Fitting a nanobody to the strands of a Tat pathway signal sequence domain protein

A surface made of strands poses a mixed chemical problem: a binder must satisfy exposed backbone groups, cover nonpolar side chains and accommodate the charged ones beside them. Such a site is found on the target here, a Tat pathway signal sequence domain protein from Alphaproteobacteria, or possibly one domain of it.

Target sequence: MSWASAKAAEAPAKIGVELNRLEDQGGSCRAYLVISNPGSAEYSGFALDLVVFDRGGTIMRRLAVDVAPVRPSKTSVKVFDIPETTCGTIGSILVNDVIHCRNANGDVAECIDRLSTSSKLQVSLLK

Starting nanobody (VHH): QVQLQESGGGLVQAGGSLRLSCAASGRTSSIKSVGWFRQAPGKEREFVATVQLSNGVIVYADFVKGRFTLSRDNAKNMVYLQMNSLKPEDTAVYYCGASKSNALSEYPSSYDYWGQGTQVTVSS

Backbone model:
Amino acid sequence: MSWASAKAAEAPAKIGVELNRLEDQGGSCRAYLVISNPGSAEYSGFALDLVVFDRGGTIMRRLAVDVAPVRPSKTSVKVFDIPETTCGTIGSILVNDVIHCRNANGDVAECIDRLSTSSKLQVSLLK
Amino acid sequence: QVQLQESGGGLVQAGGSLRLSCAASGRTSSIKSVGWFRQAPGKEREFVATVQLSNGVIVYADFVKGRFTLSRDNAKNMVYLQMNSLKPEDTAVYYCGASKSNALSEYPSSYDYWGQGTQVTVSS
Repeated sequence: MSWASAKAAEAPAKIGVELNRLEDQGGSCRAYLVISNPGSAEYSGFALDLVVFDRGGTIMRRLAVDVAPVRPSKTSVKVFDIPETTCGTIGSILVNDVIHCRNANGDVAECIDRLSTSSKLQVSLLK
Repeated sequence: QVQLQESGGGLVQAGGSLRLSCAASGRTSSIKSVGWFRQAPGKEREFVATVQLSNGVIVYADFVKGRFTLSRDNAKNMVYLQMNSLKPEDTAVYYCGASKSNALSEYPSSYDYWGQGTQVTVSS
């Protein structure tokens, strides 16, 4: 008799968010995020609440970036500009929360737990 | 190559409502988001709300909570700001801005194109 079958839930594959490149734009810093989804989850809204810290650890900018659509088994790139920022002044970027997280069924709770972060750069992407 | 035109401003009594419109024309396919900002005399341009056009995700400024509603009509290249329960401190010129960036930003410098503004005056 298998009483454990009611608890045999596997954690869903996480959405990977990688800080891949920063590029100066003459007054702003262009950021390139590589969004990887190895699993079957889909999101029509997946907005990251980002806090940008300078090298001394002081908050310098805050903005949201929607990385949706997130499609099953798909990698995509999202590009956005951090205003009034030279890339070299950035120490780290924090994903403070996932806001406006939506799928085909509507709003999704606890989406911060559905992502992992990484960076190809000396600037870290924190969660 | 994108032109924005605001409309719907005017004079209204405190507690009243107005609906602002932002009409976009030109090469609008490059636009990722549209935001509303306002500027009262002697003050800096203040963020009100912004929407991601592709999926309708909206960010509102904290002072807006429950009073203003942003919406879009992609088929008509229109973005609307429904303003309810208006207060004298809402008196300002309201501007729409359009961004080619994926950011839903409260910073005016994130926006590449701007309308000429529409005056909203709320009398006590």

Residues are numbered sequentially along each chain, not by an antibody scheme. All structures and effects come from computation, and none from experiment. Each mutant is built on and compared with the reference, the best design so far. Edited residues always belong to the nanobody, which initially meets the target through its CDR2 and CDR3 loops.

1. The first edit is Ala103→Gly in CDR3, where the alanine lightly touches target Leu63, Ala64, Val65, Phe80 and Asp81. It is expected to reduce affinity greatly, and the mutant has no reliable binding pose. Glycine removes a methyl group from a largely nonpolar patch and loosens the backbone, either of which could account for the loss.

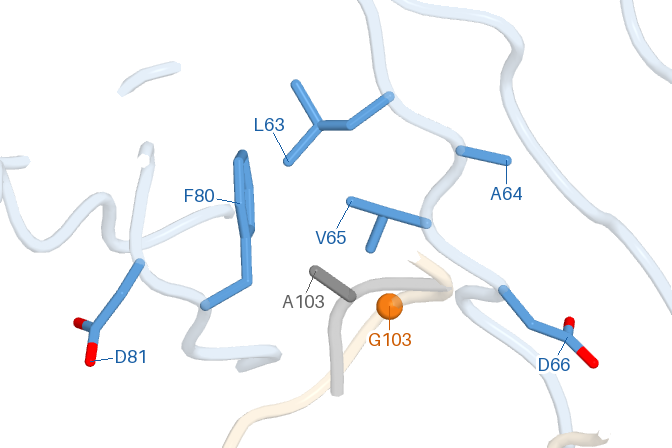
Ala103→Gly overlaid on the reference pose near target Leu63, Val65 and Phe80, with the old side chain gray, the new one orange and target residues blue. Each close-up shows one of several predicted models, with close polar atoms joined by dashes; the discussion ignores those that don't recur across predictions.

2. Ser110→Met lengthens a CDR3 side chain that only grazes target Pro83. A large reduction in affinity is expected, and no convincing complex emerges. There may be too little room for methionine, though so faint an original contact leaves the cause uncertain.

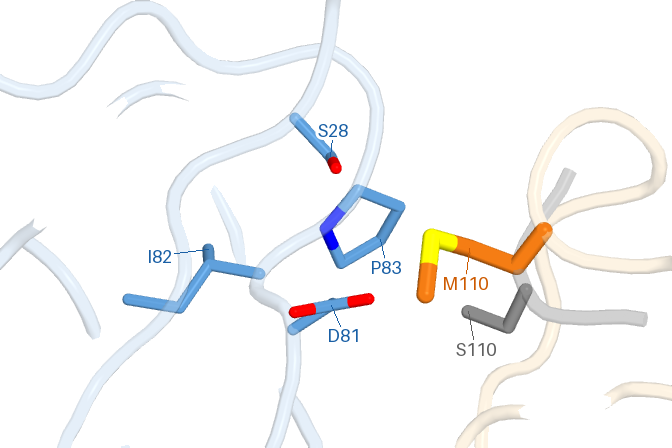
Ser110→Met beside target Asp81, Ile82 and Pro83.

3. This mutant combines Asn102→Tyr and Ser105→Tyr in CDR3. The asparagine hydrogen-bonds to the backbone of target Val79, and the serine brushes target Pro83. The pair is expected to reduce affinity sharply, leaving the pose undefined. The rings may crowd the loop or cost it the hydrogen bond, but their effects cannot be separated.

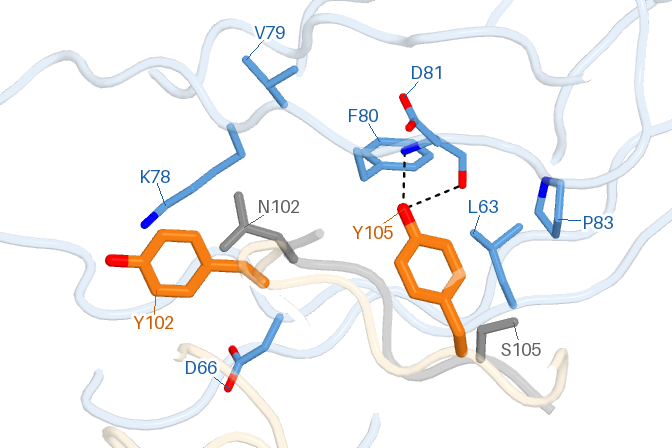
Asn102→Tyr and Ser105→Tyr with target Val79, Phe80, Asp81 and Pro83.

4. Ile58→Leu in CDR2 accompanies Ser101→Thr in CDR3. The isoleucine has no persistent contact with the target, while the serine lies loosely against target Phe80 and Asp81. Together the edits are expected to reduce affinity, and the mutant cannot be placed with confidence. Both alter side-chain branching and might disturb loop shape; the contacts do not single out either.

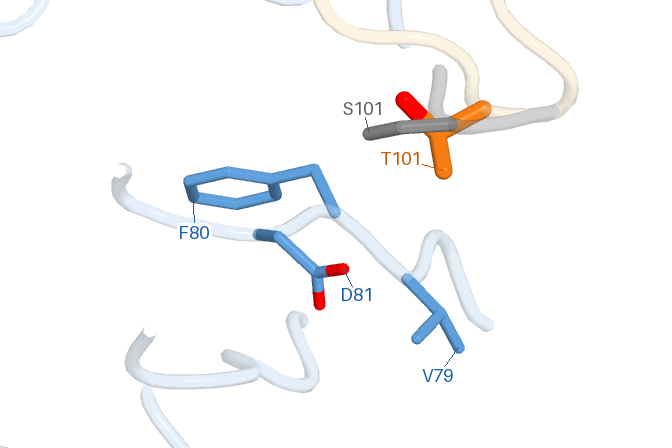
Ser101→Thr near target Val79, Phe80 and Asp81.

5. Tyr107→Ser replaces a CDR3 residue that rests against target Arg61 and Pro83 and hydrogen-bonds to the backbone of target Arg62. Expected affinity is greatly reduced, with no dependable pose. Serine keeps a hydroxyl but probably lacks the reach to make that bond and the surface to cover arginine and proline.

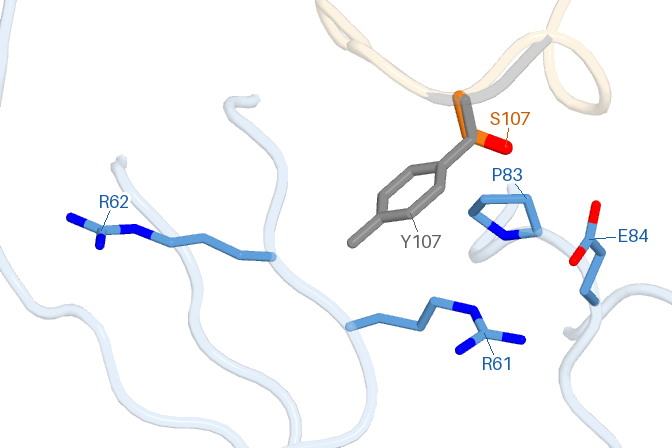
Tyr107→Ser overlaid on the reference pose beside target Arg61, Arg62 and Pro83.

6. Leu104→Ala shortens a CDR3 residue that both packs against target Ala64 and shares a backbone-to-backbone hydrogen bond with it. The edit is expected to reduce affinity severely, and no clear binding mode remains. Alanine has the same backbone groups, so the likely loss is the nonpolar bulk, which may also shield the bond from water.

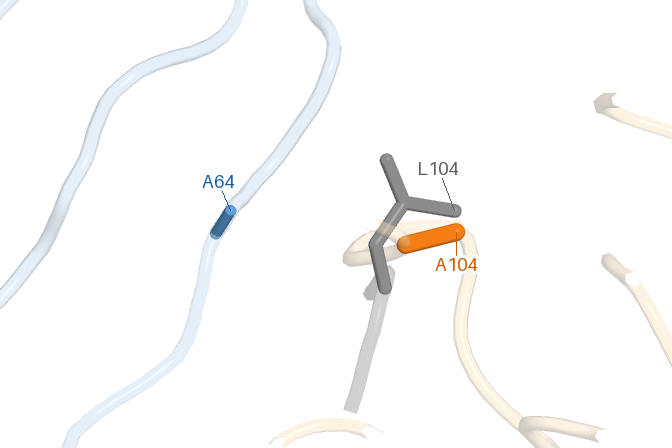
Leu104→Ala opposite target Ala64.

7. In CDR2, Asn55→Val changes a residue that hydrogen-bonds to target Asp66. This mutant is expected to have reduced affinity. The valine only skims target Ser44, Gly45, Asp66 and His100, although nanobody Val57 gains packing against target Ala47. That gain apparently does not repay leaving a carboxylate beside a side chain unable to donate a hydrogen bond.

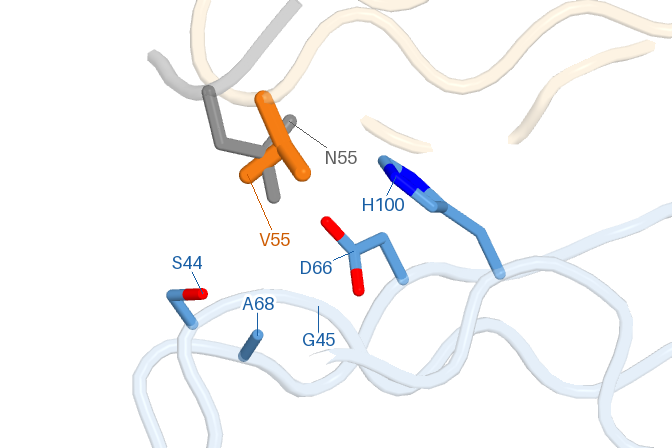
Asn55→Val among target Ser44, Gly45, Asp66 and His100.

8. Tyr107→Pro alters the CDR3 residue that spans target Arg61 and Pro83 and bonds to the Arg62 backbone. A steep reduction in affinity is expected, and the modelling settles on no pose. Proline offers neither the aromatic face nor the hydroxyl, and its constrained backbone may also bend the loop.

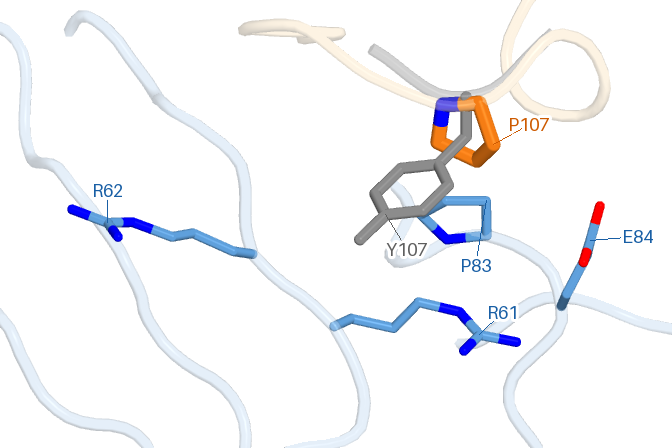
Tyr107→Pro overlaid on the reference pose near target Arg61, Arg62 and Pro83.

9. Tyr107→Phe removes only the hydroxyl from the same residue, retaining the ring that lies against target Arg61 and Pro83. It is expected to reduce affinity greatly, again without a credible pose. The hydroxyl is thus the probable partner of the Arg62 backbone. Taken with the serine mutant, this suggests that the site needs a hydroxyl held at the end of a ring.

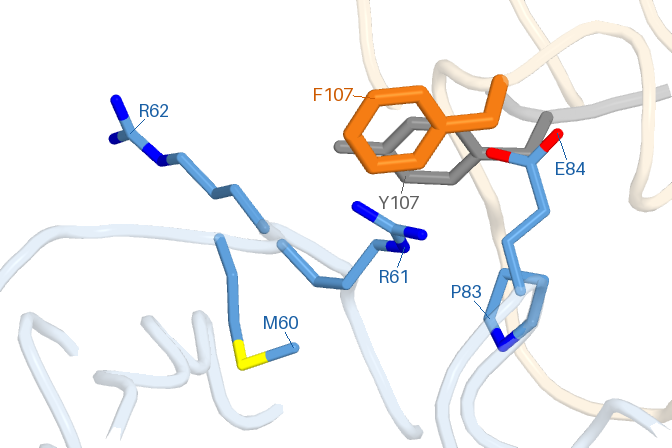
Tyr107→Phe with target Arg61, Arg62 and Pro83.

10. Gln52→His edits a CDR2 residue in glancing contact with target Asp66. Affinity is expected to stay about the same, and the reference is retained. Histidine makes no lasting contact with the target, which suggests that the glutamine's touch contributes little.

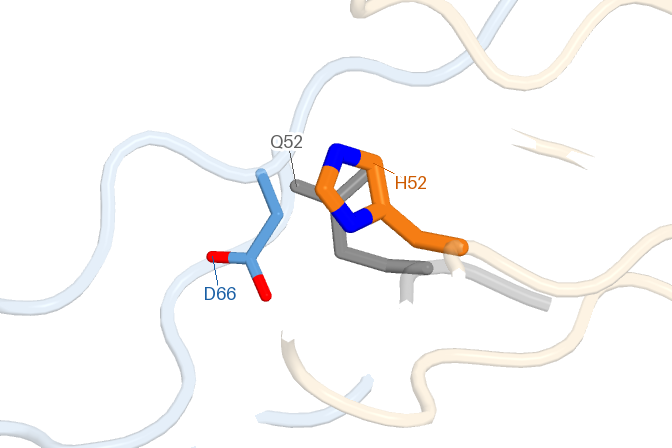
Gln52→His near target Asp66.

11. Lys32→Tyr in CDR1 is paired with Asn55→Ser in CDR2. The lysine has no regular partner on the target, whereas the asparagine hydrogen-bonds to target Asp66. The combination is expected to enhance affinity and becomes the reference. Tyr32 also stays clear of the target, and Ser55 preserves the bond, as a hydroxyl can and valine cannot. These largely unchanged contacts do not explain the gain, and neither edit can be credited alone.

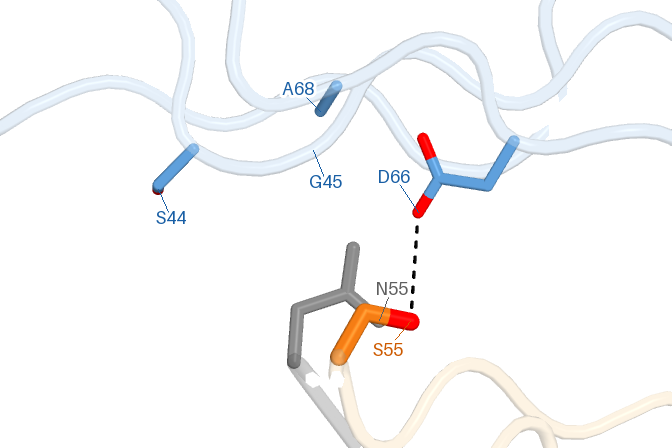
Asn55→Ser beside target Ser44, Gly45 and Asp66.

12. Ser55→Arg and Ser110→Lys introduce positive charges in CDR2 and CDR3, where the serines respectively bond to target Asp66 and graze target Pro83. The mutant is expected to have greatly reduced affinity and yields no trustworthy pose. Arginine could in principle pair with aspartate, but either long side chain may fail to fit. The methionine mutant makes position 110 a plausible contributor.

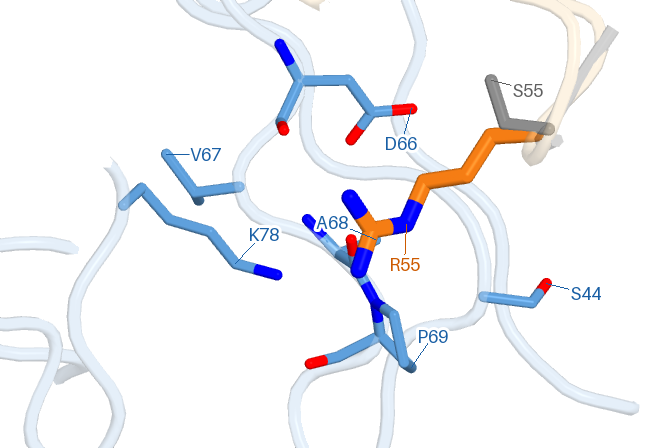
Ser55→Arg overlaid on the reference pose near target Ser44, Asp66 and Lys78.

13. Gln52→Asn shortens by one methylene the CDR2 amide that brushes target Asp66. Enhanced affinity is expected, and this mutant takes over as the reference. Asparagine touches Asp66 just as lightly, so the contacts give no clear reason. The shorter amide may suit the loop's conformation better than glutamine or histidine.

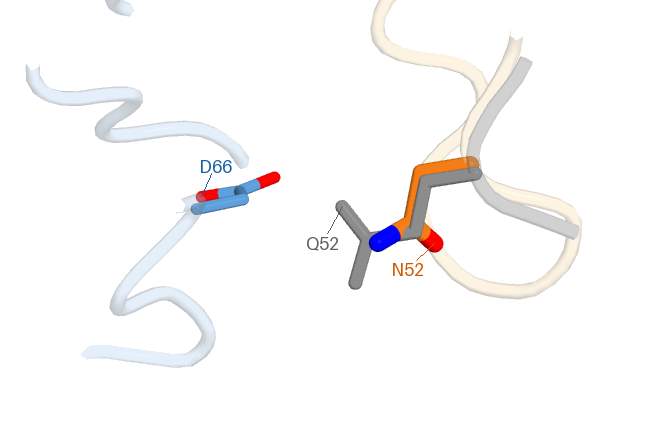
Gln52→Asn next to target Asp66.

14. Ser101→Gly removes the side chain of a CDR3 residue that, in the present reference, hydrogen-bonds to the backbone of target Asp81. The edit is expected to enhance affinity and is carried forward. Glycine has no stable target contact, and nanobody Ser55 loses its bond to target Asp66. However, nanobody Asn102 regains the bond to the target's Val79 backbone, which had lapsed, and packs against target Phe80. Glycine probably lets its neighbor settle into a better position.

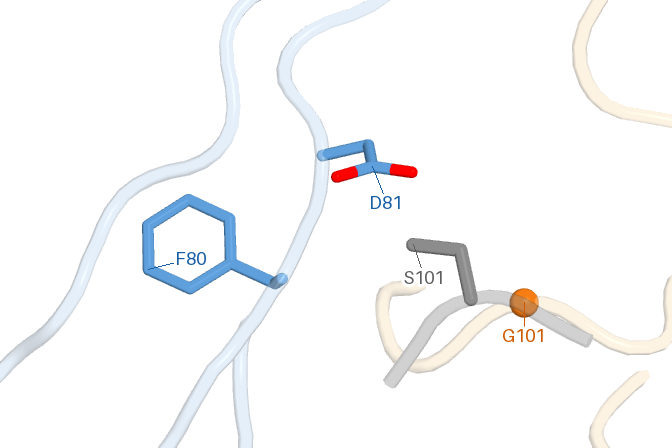
Ser101→Gly beside target Phe80 and Asp81.

15. Glu106→Trp puts a large aromatic group in place of a CDR3 carboxylate that just reaches target Arg62. It is expected to reduce affinity, so the reference stands. Tryptophan nevertheless packs against target Arg62, Leu63 and Ala64, while nanobody Asn102 adds a bond to the target's Asp81 backbone and Tyr107 adds packing on Arg62. The extra contacts do not explain the result; lost attraction between glutamate and arginine, or strain in the loop, may outweigh them.

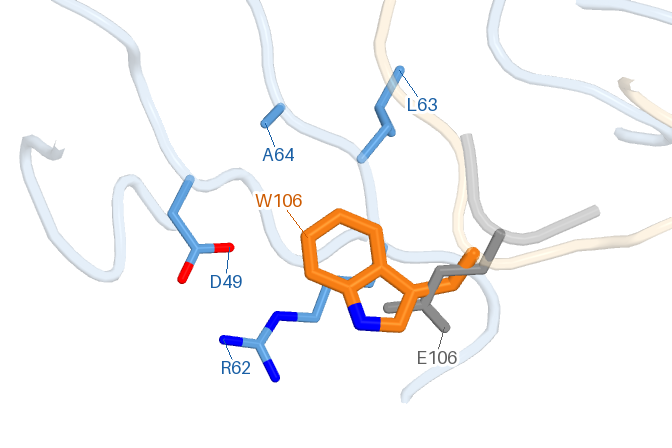
Glu106→Trp with target Asp49, Arg62, Leu63 and Ala64.

16. Val57→Gln in CDR2 is combined with Tyr107→Thr in CDR3. The valine nestles against target Ala47 and His100, and the tyrosine keeps its contacts with target Arg61, Arg62 and Pro83. A large reduction in affinity is expected, and no pose is well supported. Given the other mutants at 107, losing tyrosine could suffice, so the effect of a polar residue at 57 remains unknown.

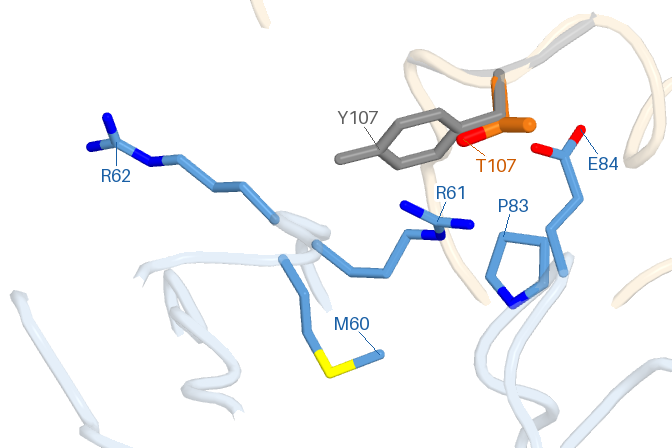
Tyr107→Thr near target Arg61, Arg62 and Pro83.

The best design is mutant 14, which carries Lys32→Tyr, Gln52→Asn, Asn55→Ser and Ser101→Gly. Its interface is modelled with confidence, and it is expected to have greatly enhanced affinity relative to the starting nanobody.

Final sequence: QVQLQESGGGLVQAGGSLRLSCAASGRTSSIYSVGWFRQAPGKEREFVATVNLSSGVIVYADFVKGRFTLSRDNAKNMVYLQMNSLKPEDTAVYYCGASKGNALSEYPSSYDYWGQGTQVTVSS

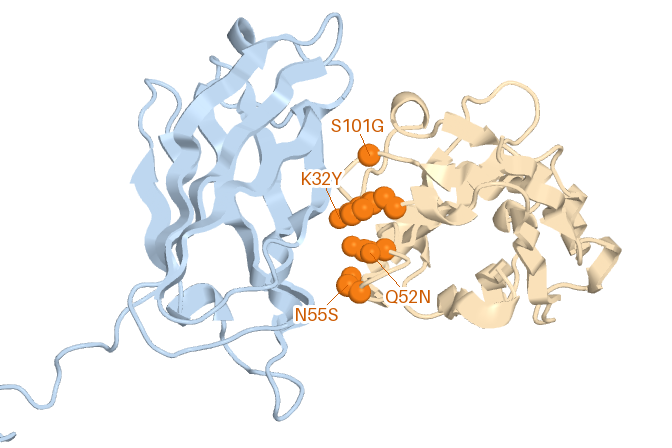
The whole final complex, with the target pale blue, the nanobody pale orange and side chains that differ from the start shown as orange spheres.

For this target, the predictions favor a CDR3 that bonds to the strand backbones and packs closely beside those bonds. Nanobody Tyr107 needs both ring and hydroxyl to engage target Arg61, Arg62 and Pro83. Position 104 calls for nonpolar bulk such as leucine against target Ala64, and position 103 for alanine's methyl against target Leu63 and Phe80. Asn102 supplies a compact polar group at the target's Val79 backbone, apparently helped by glycine at 101. Nanobody Ser109, which bonds to target Glu84, and Val57, which covers target Ala47 and His100, complete the interface, though neither is tested alone.

Near target Asp66, the predictions favor short polar side chains at nanobody positions 52 and 55, even without a persistent hydrogen bond. They argue against replacing Tyr107, trimming Ala103 or Leu104, and placing valine at 55, methionine at 110 or tryptophan at 106, where added contact comes with lower expected affinity.